User: The target is a bacterial 3-keto-disaccharide hydrolase domain-containing protein: MKKCTQVLCLLLALLPLAVRSQSNGWISLFNGKSLEGWQVGENASSFSVENGTIKVAGPRAHLFYVGPVGEHSFKNFEFKAQVMTTPGSNSGIYFHTQYQPDGWPSYGYEVQVNNSHTDWRRTGSLYAVDDVKEVYVKDNEWYTEHIIVRGKHVTIKINDKTVVDFTEPDAVGSSDAKRKISRGTFALQGHDPKSVVYFKDIYVKPLAD

The starting Fv, numbered sequentially along each chain: VH: EVKLLESGPGLVQPSQTLSLTCTVSGFSSTYSETSWVRQPPGKGLEWIAAINFVGKKTYNSALKSRLSINRDTSKSQVFLKMNSLQTEDTAIYFCTRDEHKDGLVYWGPGTMVTVSS VL: DIQMTQSPPSLSASLGDKVTITCQASQDNSGSLAWYQQKPGKAPRQLIRYVSDLDLGTPSRFSGSGSGRDFSFSISNVASEDIASYYCLQGFPTPTFGAGTKLEIK

Modelled complex:
Amino acid sequence: MKKCTQVLCLLLALLPLAVRSQSNGWISLFNGKSLEGWQVGENASSFSVENGTIKVAGPRAHLFYVGPVGEHSFKNFEFKAQVMTTPGSNSGIYFHTQYQPDGWPSYGYEVQVNNSHTDWRRTGSLYAVDDVKEVYVKDNEWYTEHIIVRGKHVTIKINDKTVVDFTEPDAVGSSDAKRKISRGTFALQGHDPKSVVYFKDIYVKPLAD
Amino acid sequence: EVKLLESGPGLVQPSQTLSLTCTVSGFSSTYSETSWVRQPPGKGLEWIAAINFVGKKTYNSALKSRLSINRDTSKSQVFLKMNSLQTEDTAIYFCTRDEHKDGLVYWGPGTMVTVSS
Amino acid sequence: DIQMTQSPPSLSASLGDKVTITCQASQDNSGSLAWYQQKPGKAPRQLIRYVSDLDLGTPSRFSGSGSGRDFSFSISNVASEDIASYYCLQGFPTPTFGAGTKLEIK
């Protein structure tokens, strides 16, 4: 009775939003015009839409995908976005996370966006787990950040160059660990007021379990 | 609020092994790294070792051959062992913790370790 | 490992002075450089992270700057509560403290 009623309500709520642009299994997460399907935690003014991009500029904030694609819960997937950093900027892309009203996202992993910030962990780092020290792309230039998660394996590519090839060890799966491979949504990070970063062409390809 | 408390033996003799425990409470949900930092009497701070949330360990290269850092995540504890103690290892030993990108913001009060015959 | 050369080792100032402490890295360092204050008998307190970003509760009279190998920490309008030792810390790839600077008020 309750499960049937909830399923019917969810199906009715999702019908108008079920159709998304697809190409070769790639599904768009960003319509280029609004933050529809995305929700900001703290400091909502840090995120805006500008000329077909998501712009982050302002105090710490995180923009979580909460839309209907994959019921905003992805286990195995490929994710890609075009990213552009201004000089001195830090940002990031979380996966296997969940909506959180404030603070740094507690769940999942962060894939770093940092071409010239003072943090030494560079673009493509699996933050604090398998870090990249080299800078492969320049500020003020668009690049592709591509995240592939399959089983316990994470591959990160910057403009098709593999910069991280990580397999999560079994020991990480303790009951109180929140930084682990599981399932969840994506988030885009606004790091600090000196950091200005742009995102566009945001896609997911769900992969079979 | 995150809180740290060190515990250790106080007095140990040269050539023995030091065993220290850092107990963490009030845990927050971020990338975490727990470090040990020591300070000999009247001297500066020296970073010793760290272990992060995935169990990745880093060591001060000058001390590495004598050090072992481990953890028990179920008890929220981090352990430091230092072999072959010398009198120069006499120091206050602090544990400190980075929650995500904030840096070493959380510190315990320190525990004094005296290495003396 | 990167060595941090911190100077001066000690500093005597009058109330209201501006003081500056420097740290130089042994190689080009873009890491997470921070500044710590330690009062006698206490654990260190982080004042500044990322070279210049003041931590919550750090008075605005404290500042940090620098890039590459050369970093500076300044206290404008020194107050009696600023009597402490000060340390830089760089985080790349293995953390290293500077030797410290003891600040005294004359």

Expert: Every structure here is modelled, and every effect on binding is predicted rather than measured.

User: VH T30 in CDR-H1 grazes target R179, and VH D102 in CDR-H3 grazes target W104. Which way does affinity move with T30Y/D102L?

Expert: Downward, in the prediction. VH Y30 rests against target S106, but VH L102 finds no stable partner, and VH K101 loses its hydrogen bond to target Q189. Either mutation could be responsible. The starting design remains the incumbent.

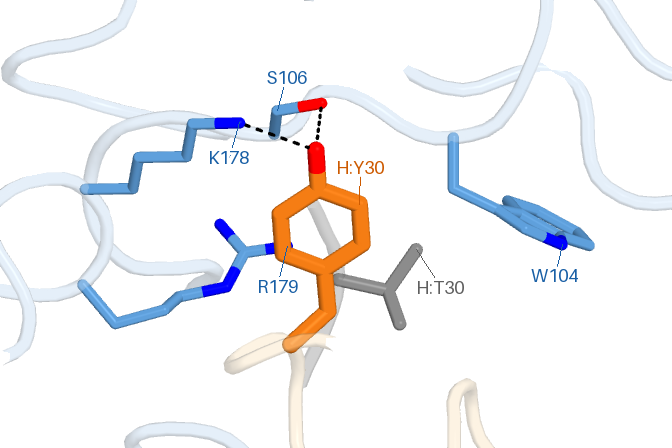
VH T30Y near target W104, S106, K178 and R179, with the old side chain gray, the new one orange and the target blue. In every panel, a dashed line is a polar contact in that particular model; the description keeps to bonds found in a majority of the models.

User: VH F53 in CDR-H2 lies against target Y109, V129 and R179. What happens when it mutates along with VH T30, in T30A/F53Y?

Expert: Binding likely goes up, making this the incumbent. VH A30 skims target S106 and R179, and VH Y53 keeps V129 and R179. VH H100 gains contacts with target E110 and Y127, so the pair may help by letting CDR-H3 settle better.

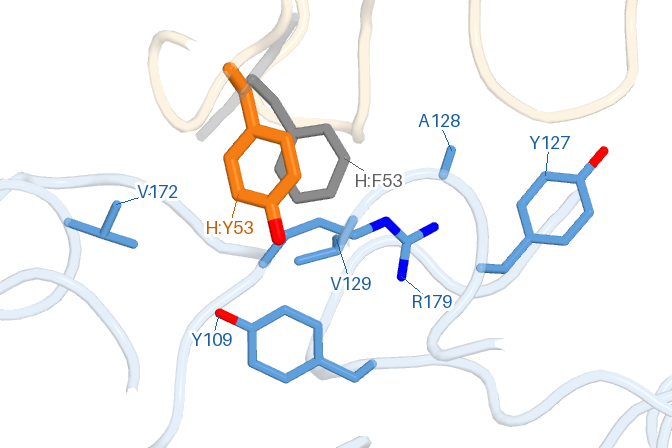
VH F53Y near target Y109, V129 and R179.

User: VH Y31 in CDR-H1 leans on target R179. Does the Y31N variant bind more tightly than the incumbent?

Expert: Yes, it is predicted to, and it takes over. VH N31 leans on the same arginine, so the contacts do not explain the gain. A small polar side chain may simply fit more easily.

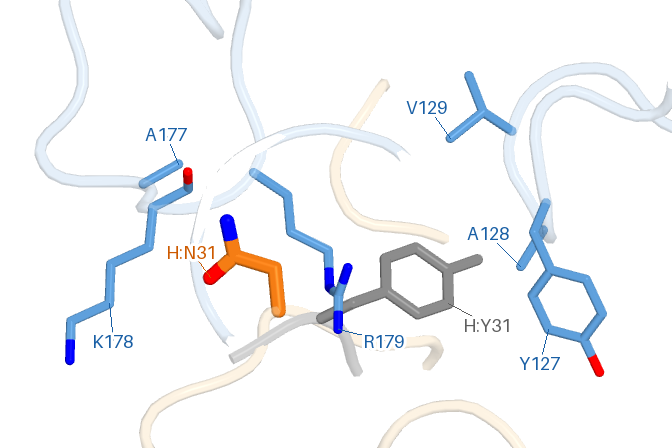
VH Y31N near target A177, K178 and R179.

User: VH V54 in CDR-H2 nestles against target V129, P169 and V172. Does V54D reduce affinity?

Expert: Yes, predicted affinity falls sharply. VH D54 forms a salt bridge with target R179, but the pose shifts and the hydrophobic contacts vanish. That nonpolar patch probably cannot accommodate a charge, so valine stays.

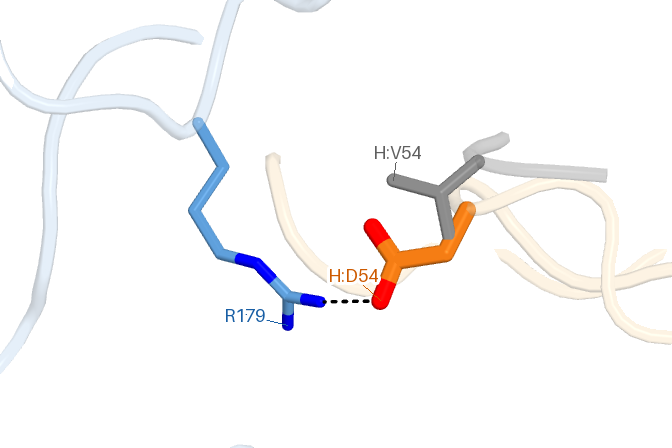
VH V54D near target R179, with the old binder overlaid on the new pose.

User: VH H100 in CDR-H3 hydrogen-bonds to target Y94 and E110 and touches W104 and Y127. How does H100M affect recognition?

Expert: Modelled recognition looks essentially the same, so the incumbent stands. VH M100 trades those contacts for target S106, while VH N31 gains a hydrogen bond to target S175. The histidine's network seems less essential than it looks.

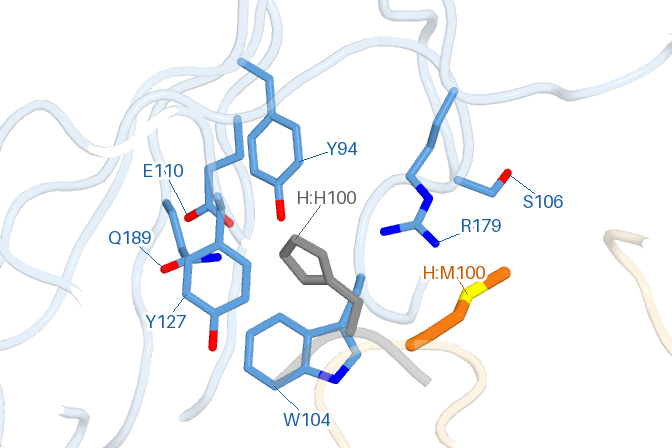
VH H100M near target Y94, W104, S106 and E110.

User: In CDR-H1, the VH S29 backbone hydrogen-bonds to target S106, and VH A30 skims S106 and R179. What does S29G/A30P do?

Expert: Nothing notable; predicted binding holds steady, and neither mutation is kept. VH G29 has no lasting contact and VH P30 just brushes target R179, suggesting this stretch contributes little.

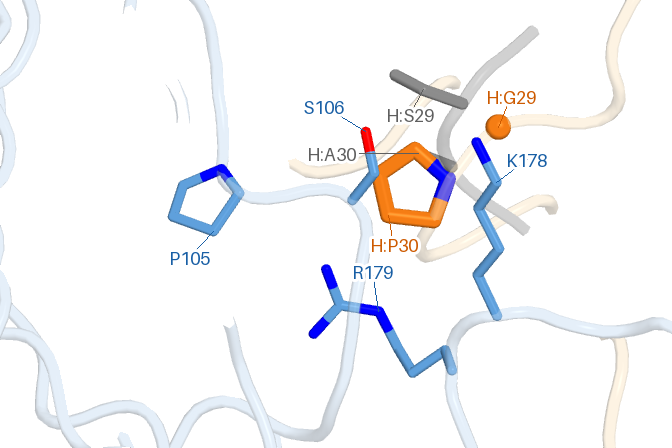
VH S29G/A30P near target S106, K178 and R179.

User: VH Y53 contacts target Y109, V129, V172 and R179, while VL G31 in CDR-L1 brushes target T118 and W120. Where does affinity go with VH Y53F/VL G31K?

Expert: Steeply downward in the prediction, and the variant is dropped. No reliable pose emerges. The starting design accommodates VH F53, so crowding by the VL lysine is the likelier cause, though that is untested alone.

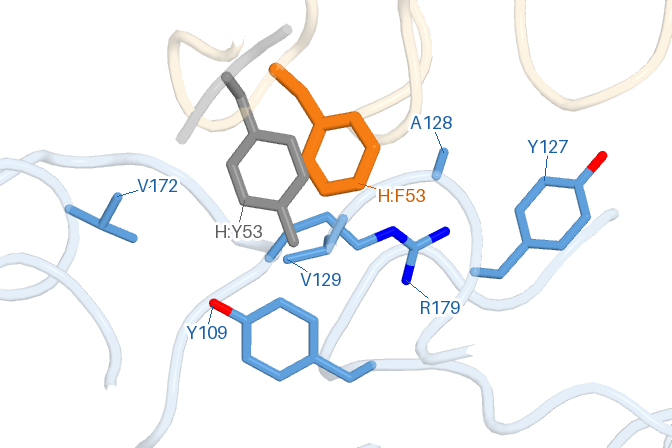
VH Y53F near target Y109, V129, V172 and R179.

User: VH K101 in CDR-H3 forms a salt bridge with target E110 and hydrogen bonds with N90, Q112 and Q189. VL S30 in CDR-L1 hydrogen-bonds to target R122. What happens with VH K101R/VL S30P?

Expert: Binding likely drops a long way, so the incumbent stays. VH R101 keeps those bonds and adds others to target D119 and H191. However, VL P30 loses its partner, and the salt bridge from VL D53 to target K194 disappears. Either the bulkier arginine or the rigid proline might disturb the fit.

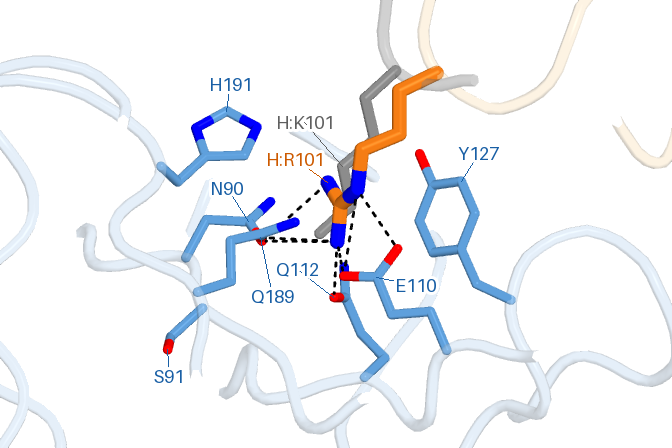
VH K101R near target N90, E110, Q112, Q189 and H191.

User: VH K101 also lies against target W104, Y127 and H191. Does K101Y alone bind more tightly than the incumbent?

Expert: No; predicted binding is much weaker. VH Y101 lies against target A128 and R179 instead, abandoning the salt bridge and hydrogen bonds. The site appears to need a slender chain with a positive tip, and lysine is retained.

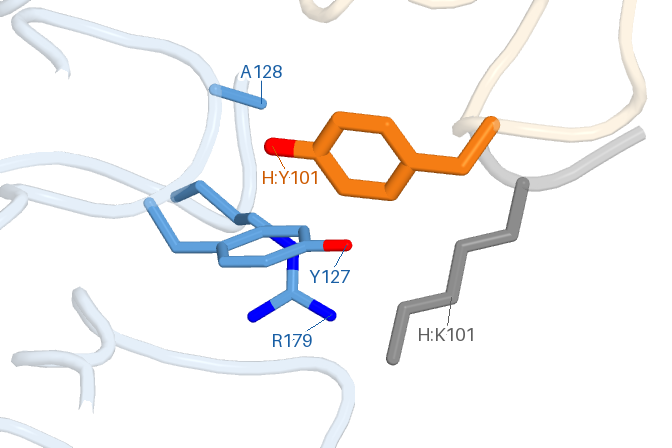
VH K101Y near target Y127, A128 and R179, with the old binder overlaid on the new pose.

User: VH N52 in CDR-H2 hydrogen-bonds to the backbone of target A128. Does N52D reduce affinity?

Expert: Yes, the prediction is lower, so asparagine stays. VH D52 holds no stable contact, and the pose moves. Aspartate lacks the amide's hydrogen-bond donor, which the target backbone probably needs.

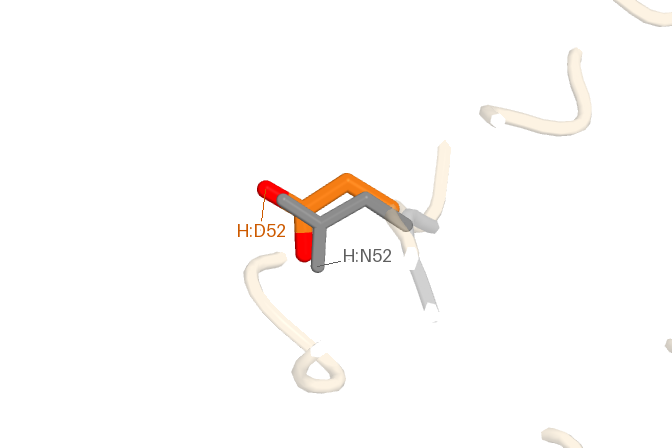
VH N52D, with the old binder overlaid on the new pose and no target residue close enough to draw.

User: VH N31 leans on target R179, and VH D102 now touches and hydrogen-bonds to target W104. How does N31I/D102M affect recognition?

Expert: Modelled recognition suffers, and both mutations are discarded. VH I31 adds target A128, but VH M102 leaves W104, and VH H100 loses target E110 and Y127. Both variants with a hydrophobic VH 102 fare worse, hinting that aspartate matters, though each carries another mutation.

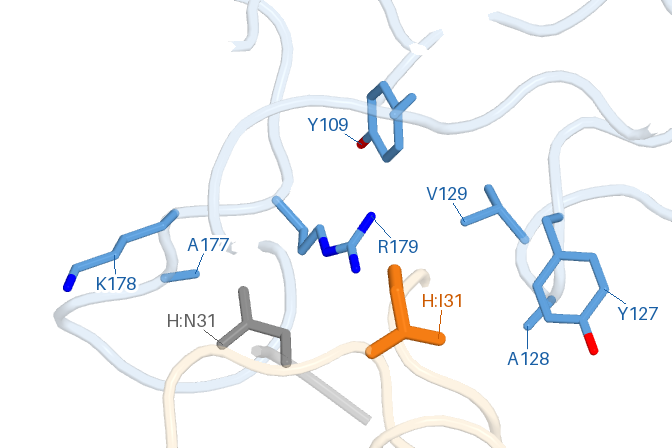
VH N31I near target A128 and R179.

User: VH Y53 spans target Y109, V129, V172 and R179, and VL S30 bonds to target R122. What does VH Y53V/VL S30K do?

Expert: It strengthens predicted binding and becomes the incumbent. VH V53 keeps target V129 and R179, and VL K30 lies against target W120. VH V54 reaches target Y109, and VH N31 bonds to the R179 backbone. Removing the ring may let neighbours approach, but the two mutations' contributions cannot be separated.

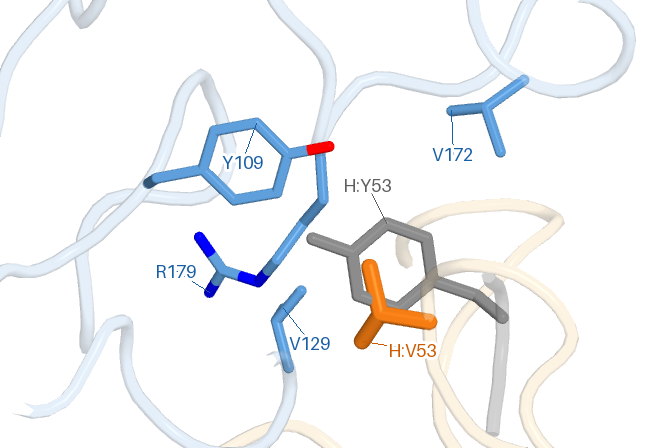
VH Y53V near target Y109, V129, V172 and R179.

User: VH K56 in CDR-H2 only grazes target V129. Which way does K56M move affinity?

Expert: Nowhere much, in the prediction, so lysine stays. VH M56 grazes the same valine, and VH V54 picks up target P169. The position seems too peripheral to matter.

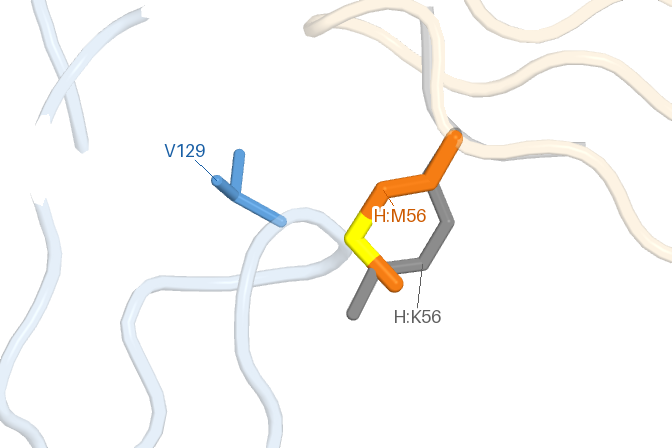
VH K56M near target V129.

User: VH S29 now hydrogen-bonds to the backbone of target K178. What happens in the S29V variant?

Expert: Binding likely stays put, as does the incumbent. VH V29 makes no lasting contact, but VH N31 bonds to that backbone instead, perhaps compensating.

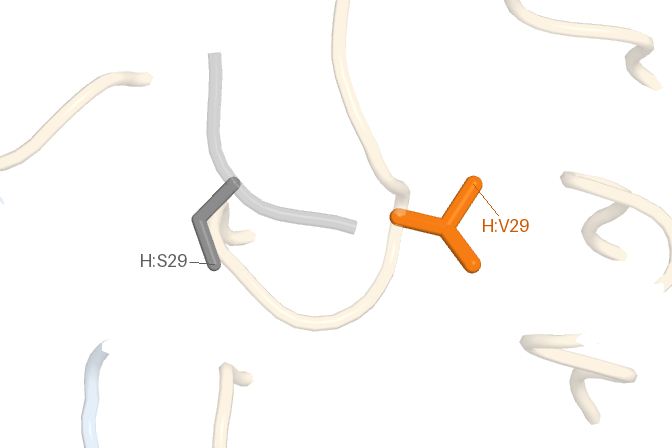
VH S29V, with the old binder overlaid on the new pose and no target residue close enough to draw.

User: VL Y50 in CDR-L2 contacts target H117, T118, D119 and H191, and VL F92 in CDR-L3 sits against target W120 and K133. Does Y50M/F92W bind more tightly than the incumbent?

Expert: No; it is predicted to bind far more weakly and is dropped. The complex has no dependable pose to inspect. Losing the tyrosine ring, enlarging the phenylalanine, or both could spoil the fit.

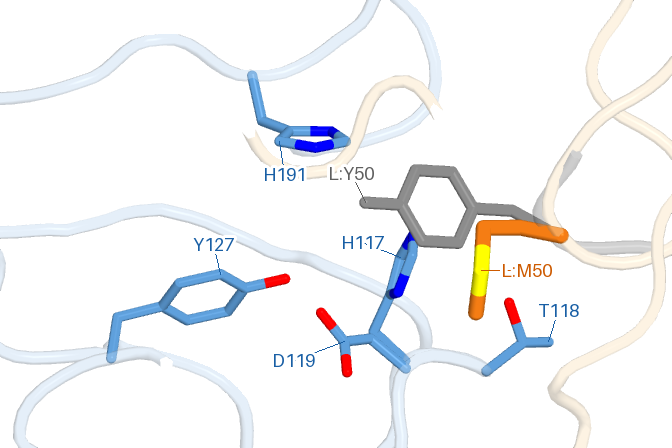
VL Y50M near target H117, T118, D119 and H191.

User: VH S28 in CDR-H1 brushes target K178. VL D53 in CDR-L2 forms a salt bridge with target K194, close to the like-charged D192. Does VH S28T/VL D53L reduce affinity?

Expert: Yes, predicted affinity drops greatly, so neither is kept. The pose shifts, with VH T28 skimming target S106 and K178, and VL L53 skimming target D192 and P193. The lost salt bridge plausibly outweighs any relief of repulsion, though the threonine could contribute.

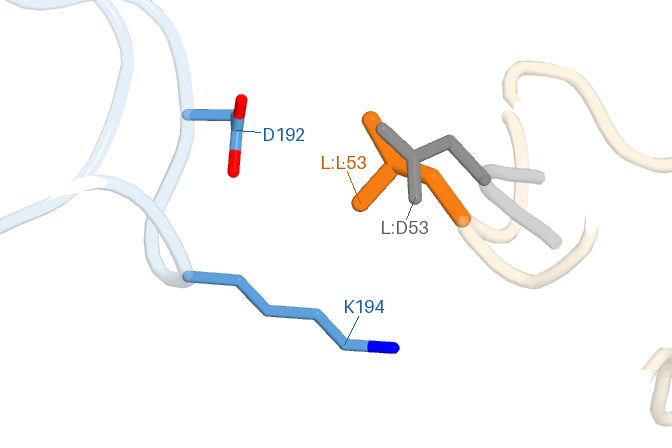
VL D53L near target D192 and K194.

User: Which design is best overall, and what does this target want?

Expert: The best carries VH T30A/Y31N/F53V and VL S30K, with a confidently modelled interface and far better predicted binding than the start: VH: EVKLLESGPGLVQPSQTLSLTCTVSGFSSANSETSWVRQPPGKGLEWIAAINVVGKKTYNSALKSRLSINRDTSKSQVFLKMNSLQTEDTAIYFCTRDEHKDGLVYWGPGTMVTVSS VL: DIQMTQSPPSLSASLGDKVTITCQASQDNKGSLAWYQQKPGKAPRQLIRYVSDLDLGTPSRFSGSGSGRDFSFSISNVASEDIASYYCLQGFPTPTFGAGTKLEIK

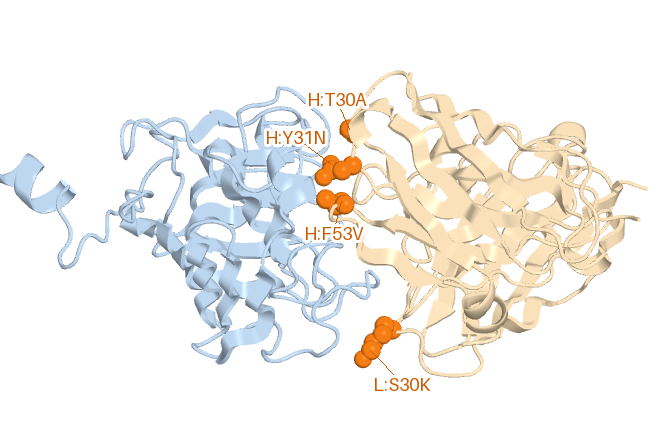
The final complex, with the target pale blue, the binder pale orange and side chains differing from the start as orange spheres.

The predictions favor three anchors, each tested singly: lysine at VH 101 for target E110 and its polar neighbours, asparagine at VH 52 for the target A128 backbone, and a nonpolar valine at VH 54 against target V129 and V172. They also prefer asparagine to tyrosine at VH 31.

On evidence from paired mutations, they favor small side chains at VH 30 and 53, aspartate at VH 102 beside target W104, and lysine at VL 30 against target W120. They likewise support keeping VL G31, the VL Y50 and F92 rings, and VL D53 opposite target K194. VH 29, 56 and 100 tolerate the replacements tried, without gain.

The changes to avoid are a negative charge at VH 52 or 54 and an aromatic ring at VH 101, and a new salt bridge is no assurance of better predicted binding.